Designing a minibinder against a Thermus nuclease

Target, a nuclease from Thermus: MARLAQLALLLFWPALALALSPGQLQGPVAVLKVVDGDTVELAGLGRVRLIGIDAPESSPNERARLQARQSGQEVQEVVRLGLLAKRFTEGLLRGKQVWLELDVQERDRYGRVLAYLYLEDPRGDWSYGGKRYRQVNLEILRAGWADPLTIPPNVRYAELYLEASREARAKGRGMWGNPPP

Starting binder: MSRYDEYTDDELIDFFVKSLKLHGMSDEEAEEFRRALRRYRDRMDREDFYDVYEIFYRRYYYRRRRR

Structure prediction before any mutation:
């Protein structure tokens, strides 16, 4: 009984039900540089902004001051967390190639490519073309190093991201640590 | 063609409101947002619309973060 049910689950269930599925992936492309926690530079594409997430600013600029006012934090705390978020993204991407998924709006007003990024990983929870992947945007949220930032029309994973962010906060991950990292 | 230009101003405002409500904006706050964008639409381009949206999004969302 259990062995037949287990075999059926192994043959059908993991392939059908539990993997997330992206739209069309492009790539791979080399990661040249991590600019900050939510922005990277990719070979042949220039600056790429990760859709749906907002990492703390890693420089004491006007955006960092705005984040500080909105969150009730000091500017230096925002910048410190931003540097940690950048290190996390670097840890994921240094020396790697990524695949891209685009959404409705493909570039922002600054000319940056807007994308969801993927790393091929046999243990990943995404499936595409018979291979497994991790979605970088989602991993940063799960680790507690960004907030969700939904900017229409790019909303493909907005609900998934909100749920992931709520869990990261509830479990005290990343910037939600107690004491703070 | 750019998908960015496929929406009218009213359609874009509706998308903005739907997103803000997903993140906890109340009906009253949504009405204020619509009124603000409609009042000043003749003085704003599309990038200004997105700037206003981000201000509302960040204010509401970050209001809920821990101190």

All structures and effects on binding described here came from computation, not measurement.

Trial 1. L22D+Y57F changed two binder helices at once. L22, in the first helix, lay against target E159, while Y57, in the third, touched target P148 and L149 and hydrogen-bonded to the backbone of P148 and T150. The pair was predicted to impair binding, and the starting binder remained the working design. The variant could not be placed reliably on the target. Aspartate beside E159 might have been repelled, but the two mutations could not be judged separately here.

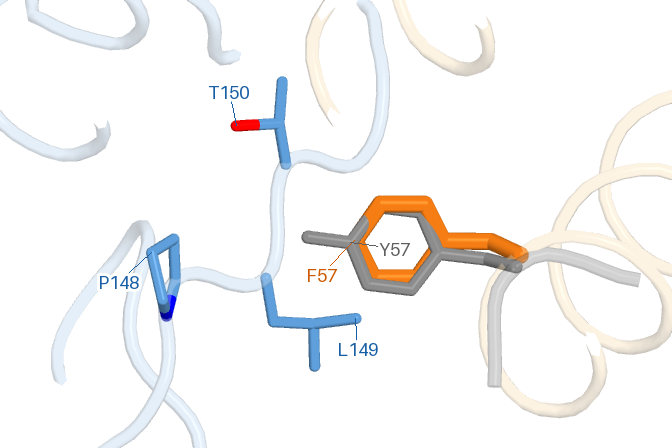
Y57F beside target P148, L149 and T150, with the old side chain in gray, the new one in orange and target residues in blue. Here and below, any dashes link polar atoms that lie close in one sampled model; the description keeps to bonds found in a majority of the models.

Trial 2. E47D shortened an acidic side chain in the third helix that rested against target R109. This brought a large predicted gain and became the working design. D47 kept the contact and added a salt bridge and a backbone hydrogen bond to R109, while binder R65 gained hydrogen bonds to target D54 and Q67. The shorter acid probably let both side chain and backbone engage the arginine.

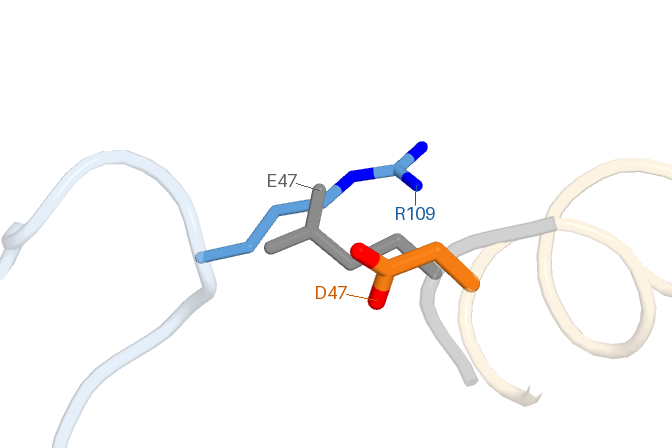
E47D next to target R109.

Trial 3. In H23F+R65N, the first-helix histidine had touched target P148, T150 and L162 and hydrogen-bonded to T150. R65, at the end of the third helix, had formed salt bridges with target D54 and D147 and contacted Q67 and W176. The combination was predicted to diminish binding and was dropped. F23 retained only L162, and N65 made just a backbone hydrogen bond to target R169. Both positions gave up polar interactions, so either could have been responsible.

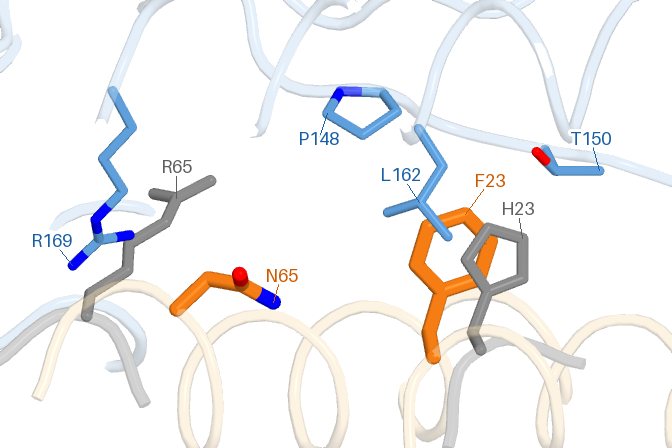
H23F+R65N near target P148, T150, L162 and R169, with the old binder laid onto the new pose.

Trial 4. F15M+R65N paired the same replacement of R65, with its salt bridges to target D54 and D147, with a change to F15, which sat against target P152 from the first helix. Together they were predicted to improve binding, and both entered the working design. M15 reached P153 as well as P152, N65 again bonded to R169 through its backbone, and binder Y61 gained a hydrogen bond to target D147. Flexible methionine may have suited the adjacent prolines, though neither mutation could be credited alone. The R65 salt bridges seemed dispensable, making H23F the likelier problem in trial 3.

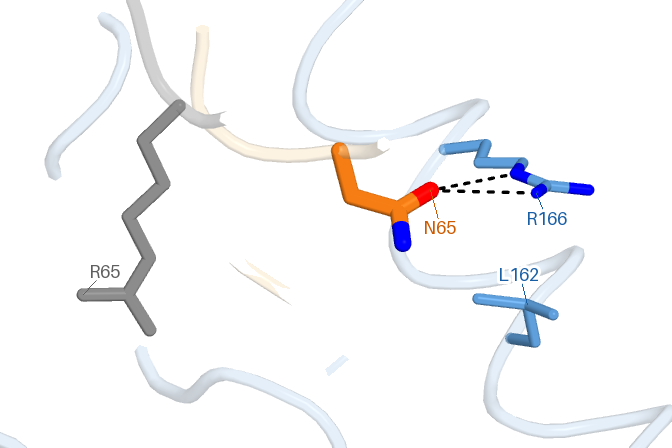
R65N near target L162 and R166, with the old binder laid onto the new pose.

Trial 5. Y50A removed a third-helix ring that leaned on target I151 and hydrogen-bonded to the backbone of P152. It was predicted to be severely damaging and was rejected. No dependable binding arrangement emerged. Alanine offers neither a broad surface nor a hydroxyl, so the mutation probably removed an anchor on this loop.

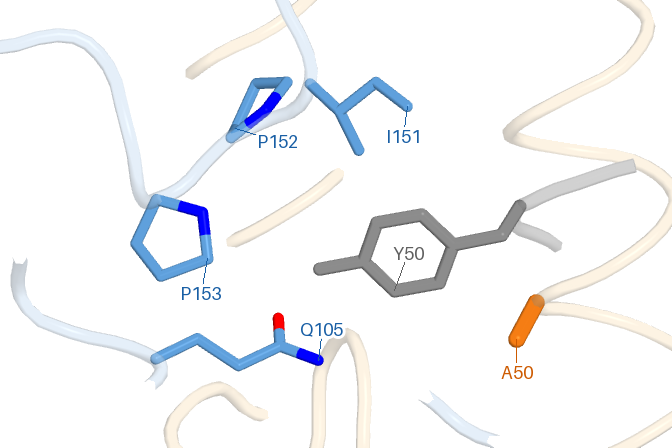
Y50A near target Q105, I151, P152 and P153, with the variant laid onto the earlier design's pose.

Trial 6. Y61W enlarged an aromatic residue late in the third helix, where tyrosine touched target D147 and P148 and hydrogen-bonded to D147. The change was predicted to boost binding and was carried forward. W61 preserved those interactions and extended to target L162, while binder H23 and E54 regained contact with target T150 and I151, respectively. The indole could still donate a hydrogen bond while covering more nonpolar surface, which may have helped, although a slightly different seating of the binder could also have mattered.

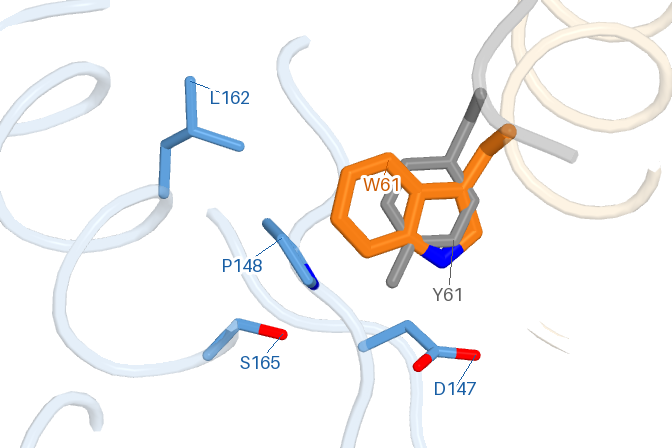
Y61W among target D147, P148, L162 and S165.

Trial 7. F16M replaced a first-helix phenylalanine that lay against target P152. The result was a predicted loss, so F16 stayed. Methionine still touched P152, but binder S19 no longer did. Aromatic faces stack well against proline, and a flexible chain was probably a poorer substitute here.

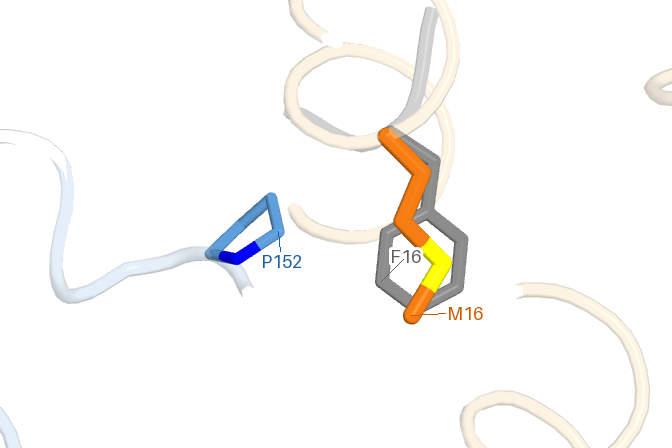
F16M beside target P152.

Trial 8. R58Y exchanged a third-helix arginine that formed a salt bridge with target D54 and touched Q70 and L149. It was predicted to impair binding sharply and was discarded. Y58 kept the Q70 and L149 contacts and hydrogen-bonded to target D54 and R63, while binder E54 came away from target I151. Neutral hydrogen bonds apparently could not replace the charge pairing with D54.

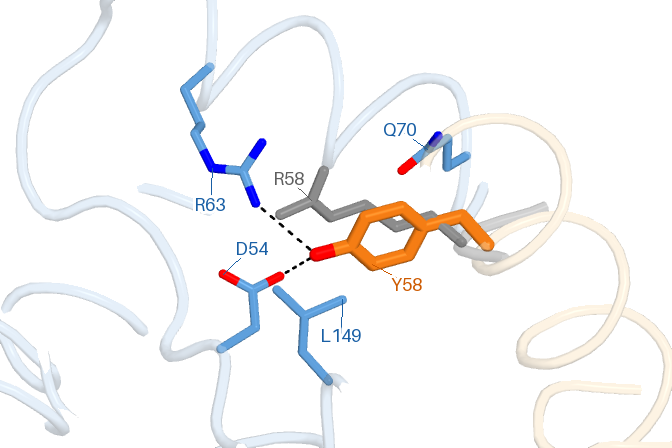
R58Y among target D54, R63, Q70 and L149.

Trial 9. Y53L altered a third-helix tyrosine that touched target I151 and P152 and hydrogen-bonded to the T150 backbone. A large predicted loss followed, leaving the working design unchanged. Leucine kept the nonpolar contacts but could not make the hydrogen bond. Binder H23 and Y50 also lost their hydrogen bonds to target T150 and P152, suggesting that Y53 helped hold its neighbors in register with the loop.

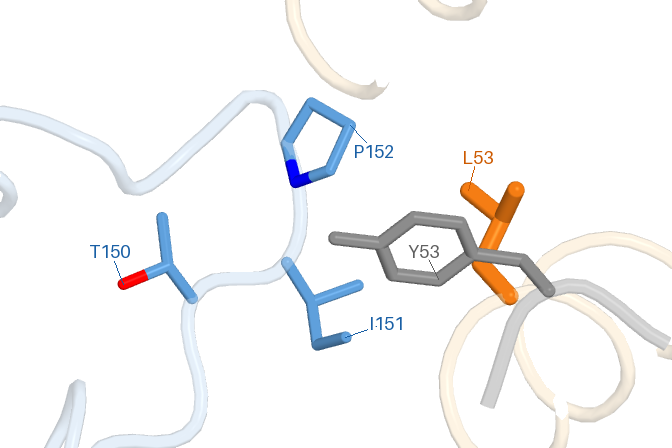
Y53L against target T150, I151 and P152.

Trial 10. Y57F returned, this time alone. The tyrosine lay along target P148, L149 and T150 and hydrogen-bonded to the backbone of P148 and T150. The mutation was predicted to be advantageous and joined the working design. F57 covered the same residues without the hydrogen bonds. Burying a hydroxyl means stripping away its water, and those bonds may not have repaid the cost. This also cast suspicion on L22D in trial 1, although the surrounding design had changed since then.

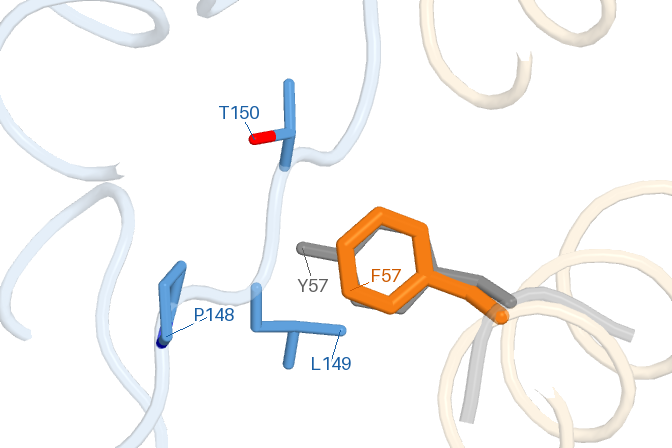
Y57F along target P148, L149 and T150.

Trial 11. L22R+D47E changed the leucine touching target A158 and E159 and restored glutamate in place of the aspartate paired with target R109. The pair was predicted to be harmful and was not kept. R22 retained its neighbors and added a salt bridge to E159. E47 still formed a salt bridge with R109 but lacked the backbone hydrogen bond. Given trial 2, the longer acid was a plausible cause, and the effect of L22R itself remained unknown.

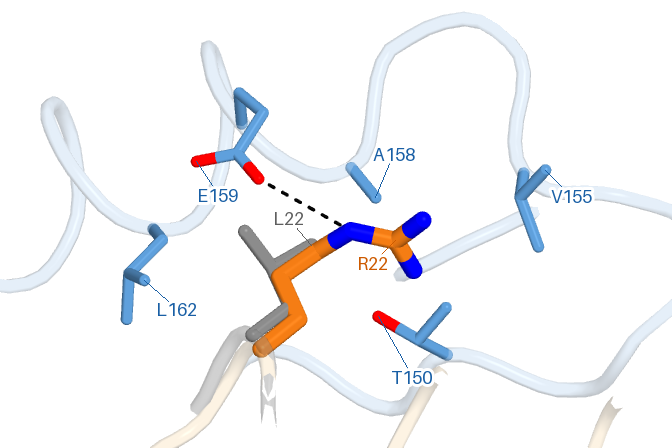
L22R near target T150, V155, A158, E159 and L162.

Trial 12. S19M lengthened a small first-helix residue that touched target P152. It was predicted to be tolerated, with essentially no change in binding, and the working design kept serine. M19 additionally reached target T150 and V155. The extra contact may have been offset by the cost of immobilizing a long side chain.

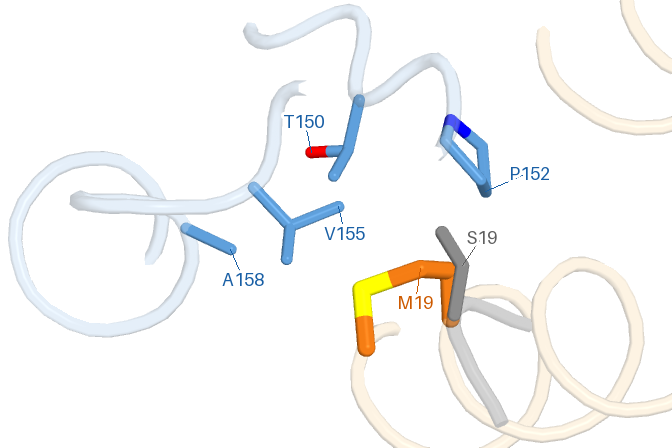
S19M near target T150, P152, V155 and A158.

Trial 13. W61L removed the indole that hydrogen-bonded to target D147 and touched D147, P148 and L162. The swap was predicted to be harmless but offered no advantage, so W61 remained. L61 made no lasting contact with the target, and binder Y62 and N65 lost interactions, while binder R3, S19 and H23 picked up target E106, T150 and P148, respectively. The contacts did not readily explain the tie, but they cautioned against treating the tryptophan's interactions as essential.

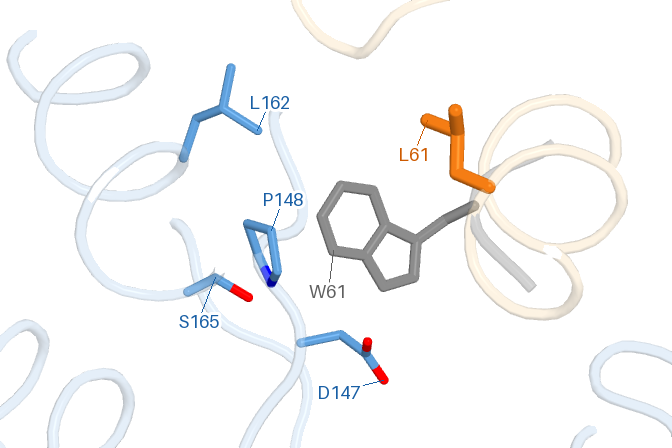
W61L near target D147, P148, L162 and S165.

Trial 14. F16V put a short, branched side chain in place of the ring against target P152. This was predicted to diminish binding greatly and was set aside. The complex no longer settled into a credible arrangement. Valine has less reach than phenylalanine or methionine and is less comfortable in a helix, either of which could explain why it fared worse than F16M.

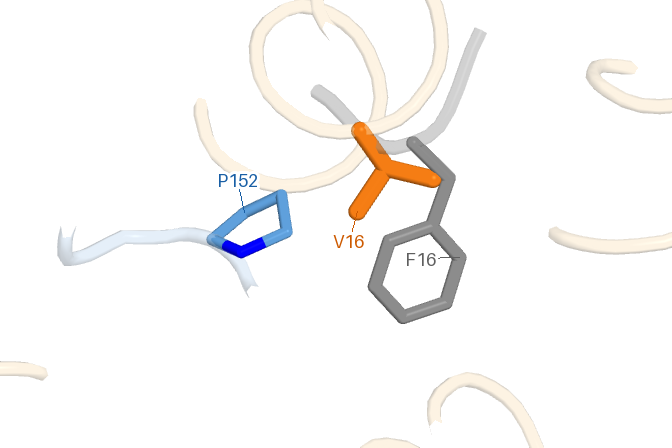
F16V beside target P152.

Trial 15. F57N replaced the ring covering target P148, L149 and T150 with a small amide. The predicted loss was large, and F57 was retained. The binder moved on the target, with N57 hydrogen-bonding to the T150 backbone and touching P152. Binder L22 left target A158, and W61 and N65 lost their hydrogen bonds to target D147 and R169. Together with trial 10, this suggested that position 57 depended on ring coverage more than on hydrogen bonding.

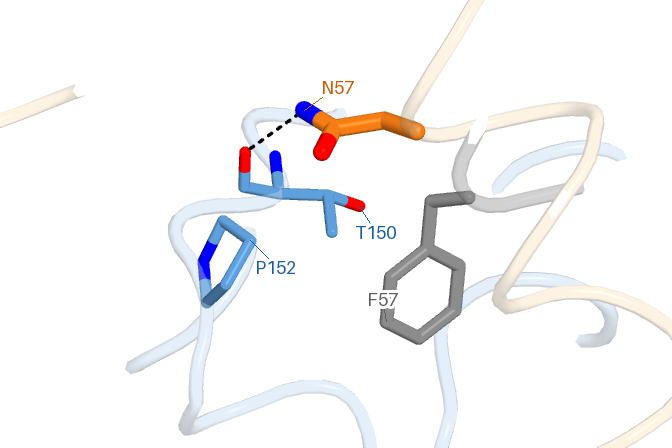
F57N near target T150 and P152, with the old binder laid onto the new pose.

Trial 16. N65K returned a positive charge to the end of the third helix, where asparagine's backbone hydrogen-bonded to target R169. It was predicted to impair binding and was not adopted. K65 found no consistent partner, and the R169 bond disappeared. Since that bond came from the backbone, the effect was probably indirect, perhaps a change in how the helix end sat.

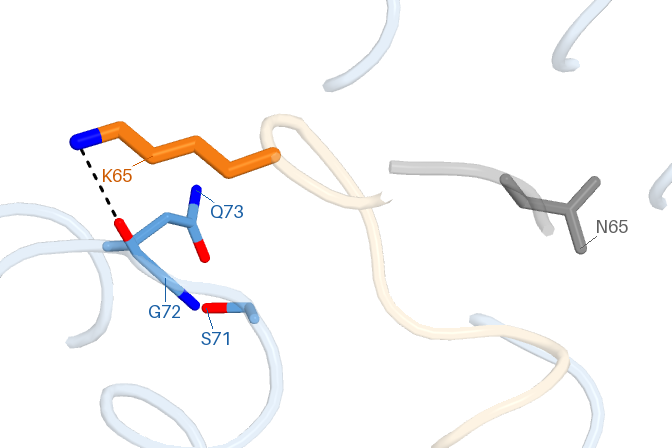
N65K near target S71, G72 and Q73, with the old binder laid onto the new pose.

The best design overall carried F15M+E47D+Y57F+Y61W+R65N. It showed a large predicted gain over the starting binder, and its interface was modelled with confidence.

Final binder: MSRYDEYTDDELIDMFVKSLKLHGMSDEEAEEFRRALRRYRDRMDRDDFYDVYEIFFRRYWYRRNRR

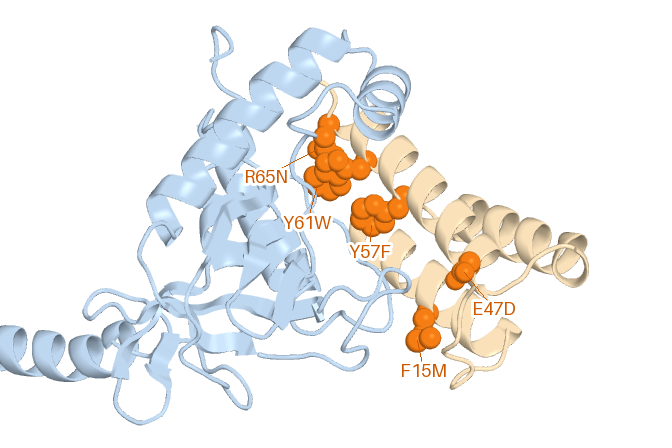
The whole final complex, with the target in pale blue, the binder in pale orange and the side chains that differ from the start as orange spheres.

Above all, the predictions favored aromatic coverage of the target loop from P148 to P153. Binder F16 and F57 supplied plain rings, while Y50 and Y53 combined rings with hydrogen bonds to the target backbone. Every smaller or nonaromatic replacement tried at these positions was predicted to weaken binding.

Around that core, the predictions favored a short acid at binder position 47 facing target R109, and arginine at 58 facing target D54. With less certainty, they supported histidine at 23 for its bond to target T150, methionine at 15 beside the prolines, and asparagine over lysine at 65. Binder position 61 did better with tryptophan than tyrosine but also accepted leucine, and position 19 took serine or methionine. The changes to avoid were shrinking the core rings, trading the R58 salt bridge for neutral hydrogen bonds and, tentatively, placing an acid at binder position 22 beside target E159.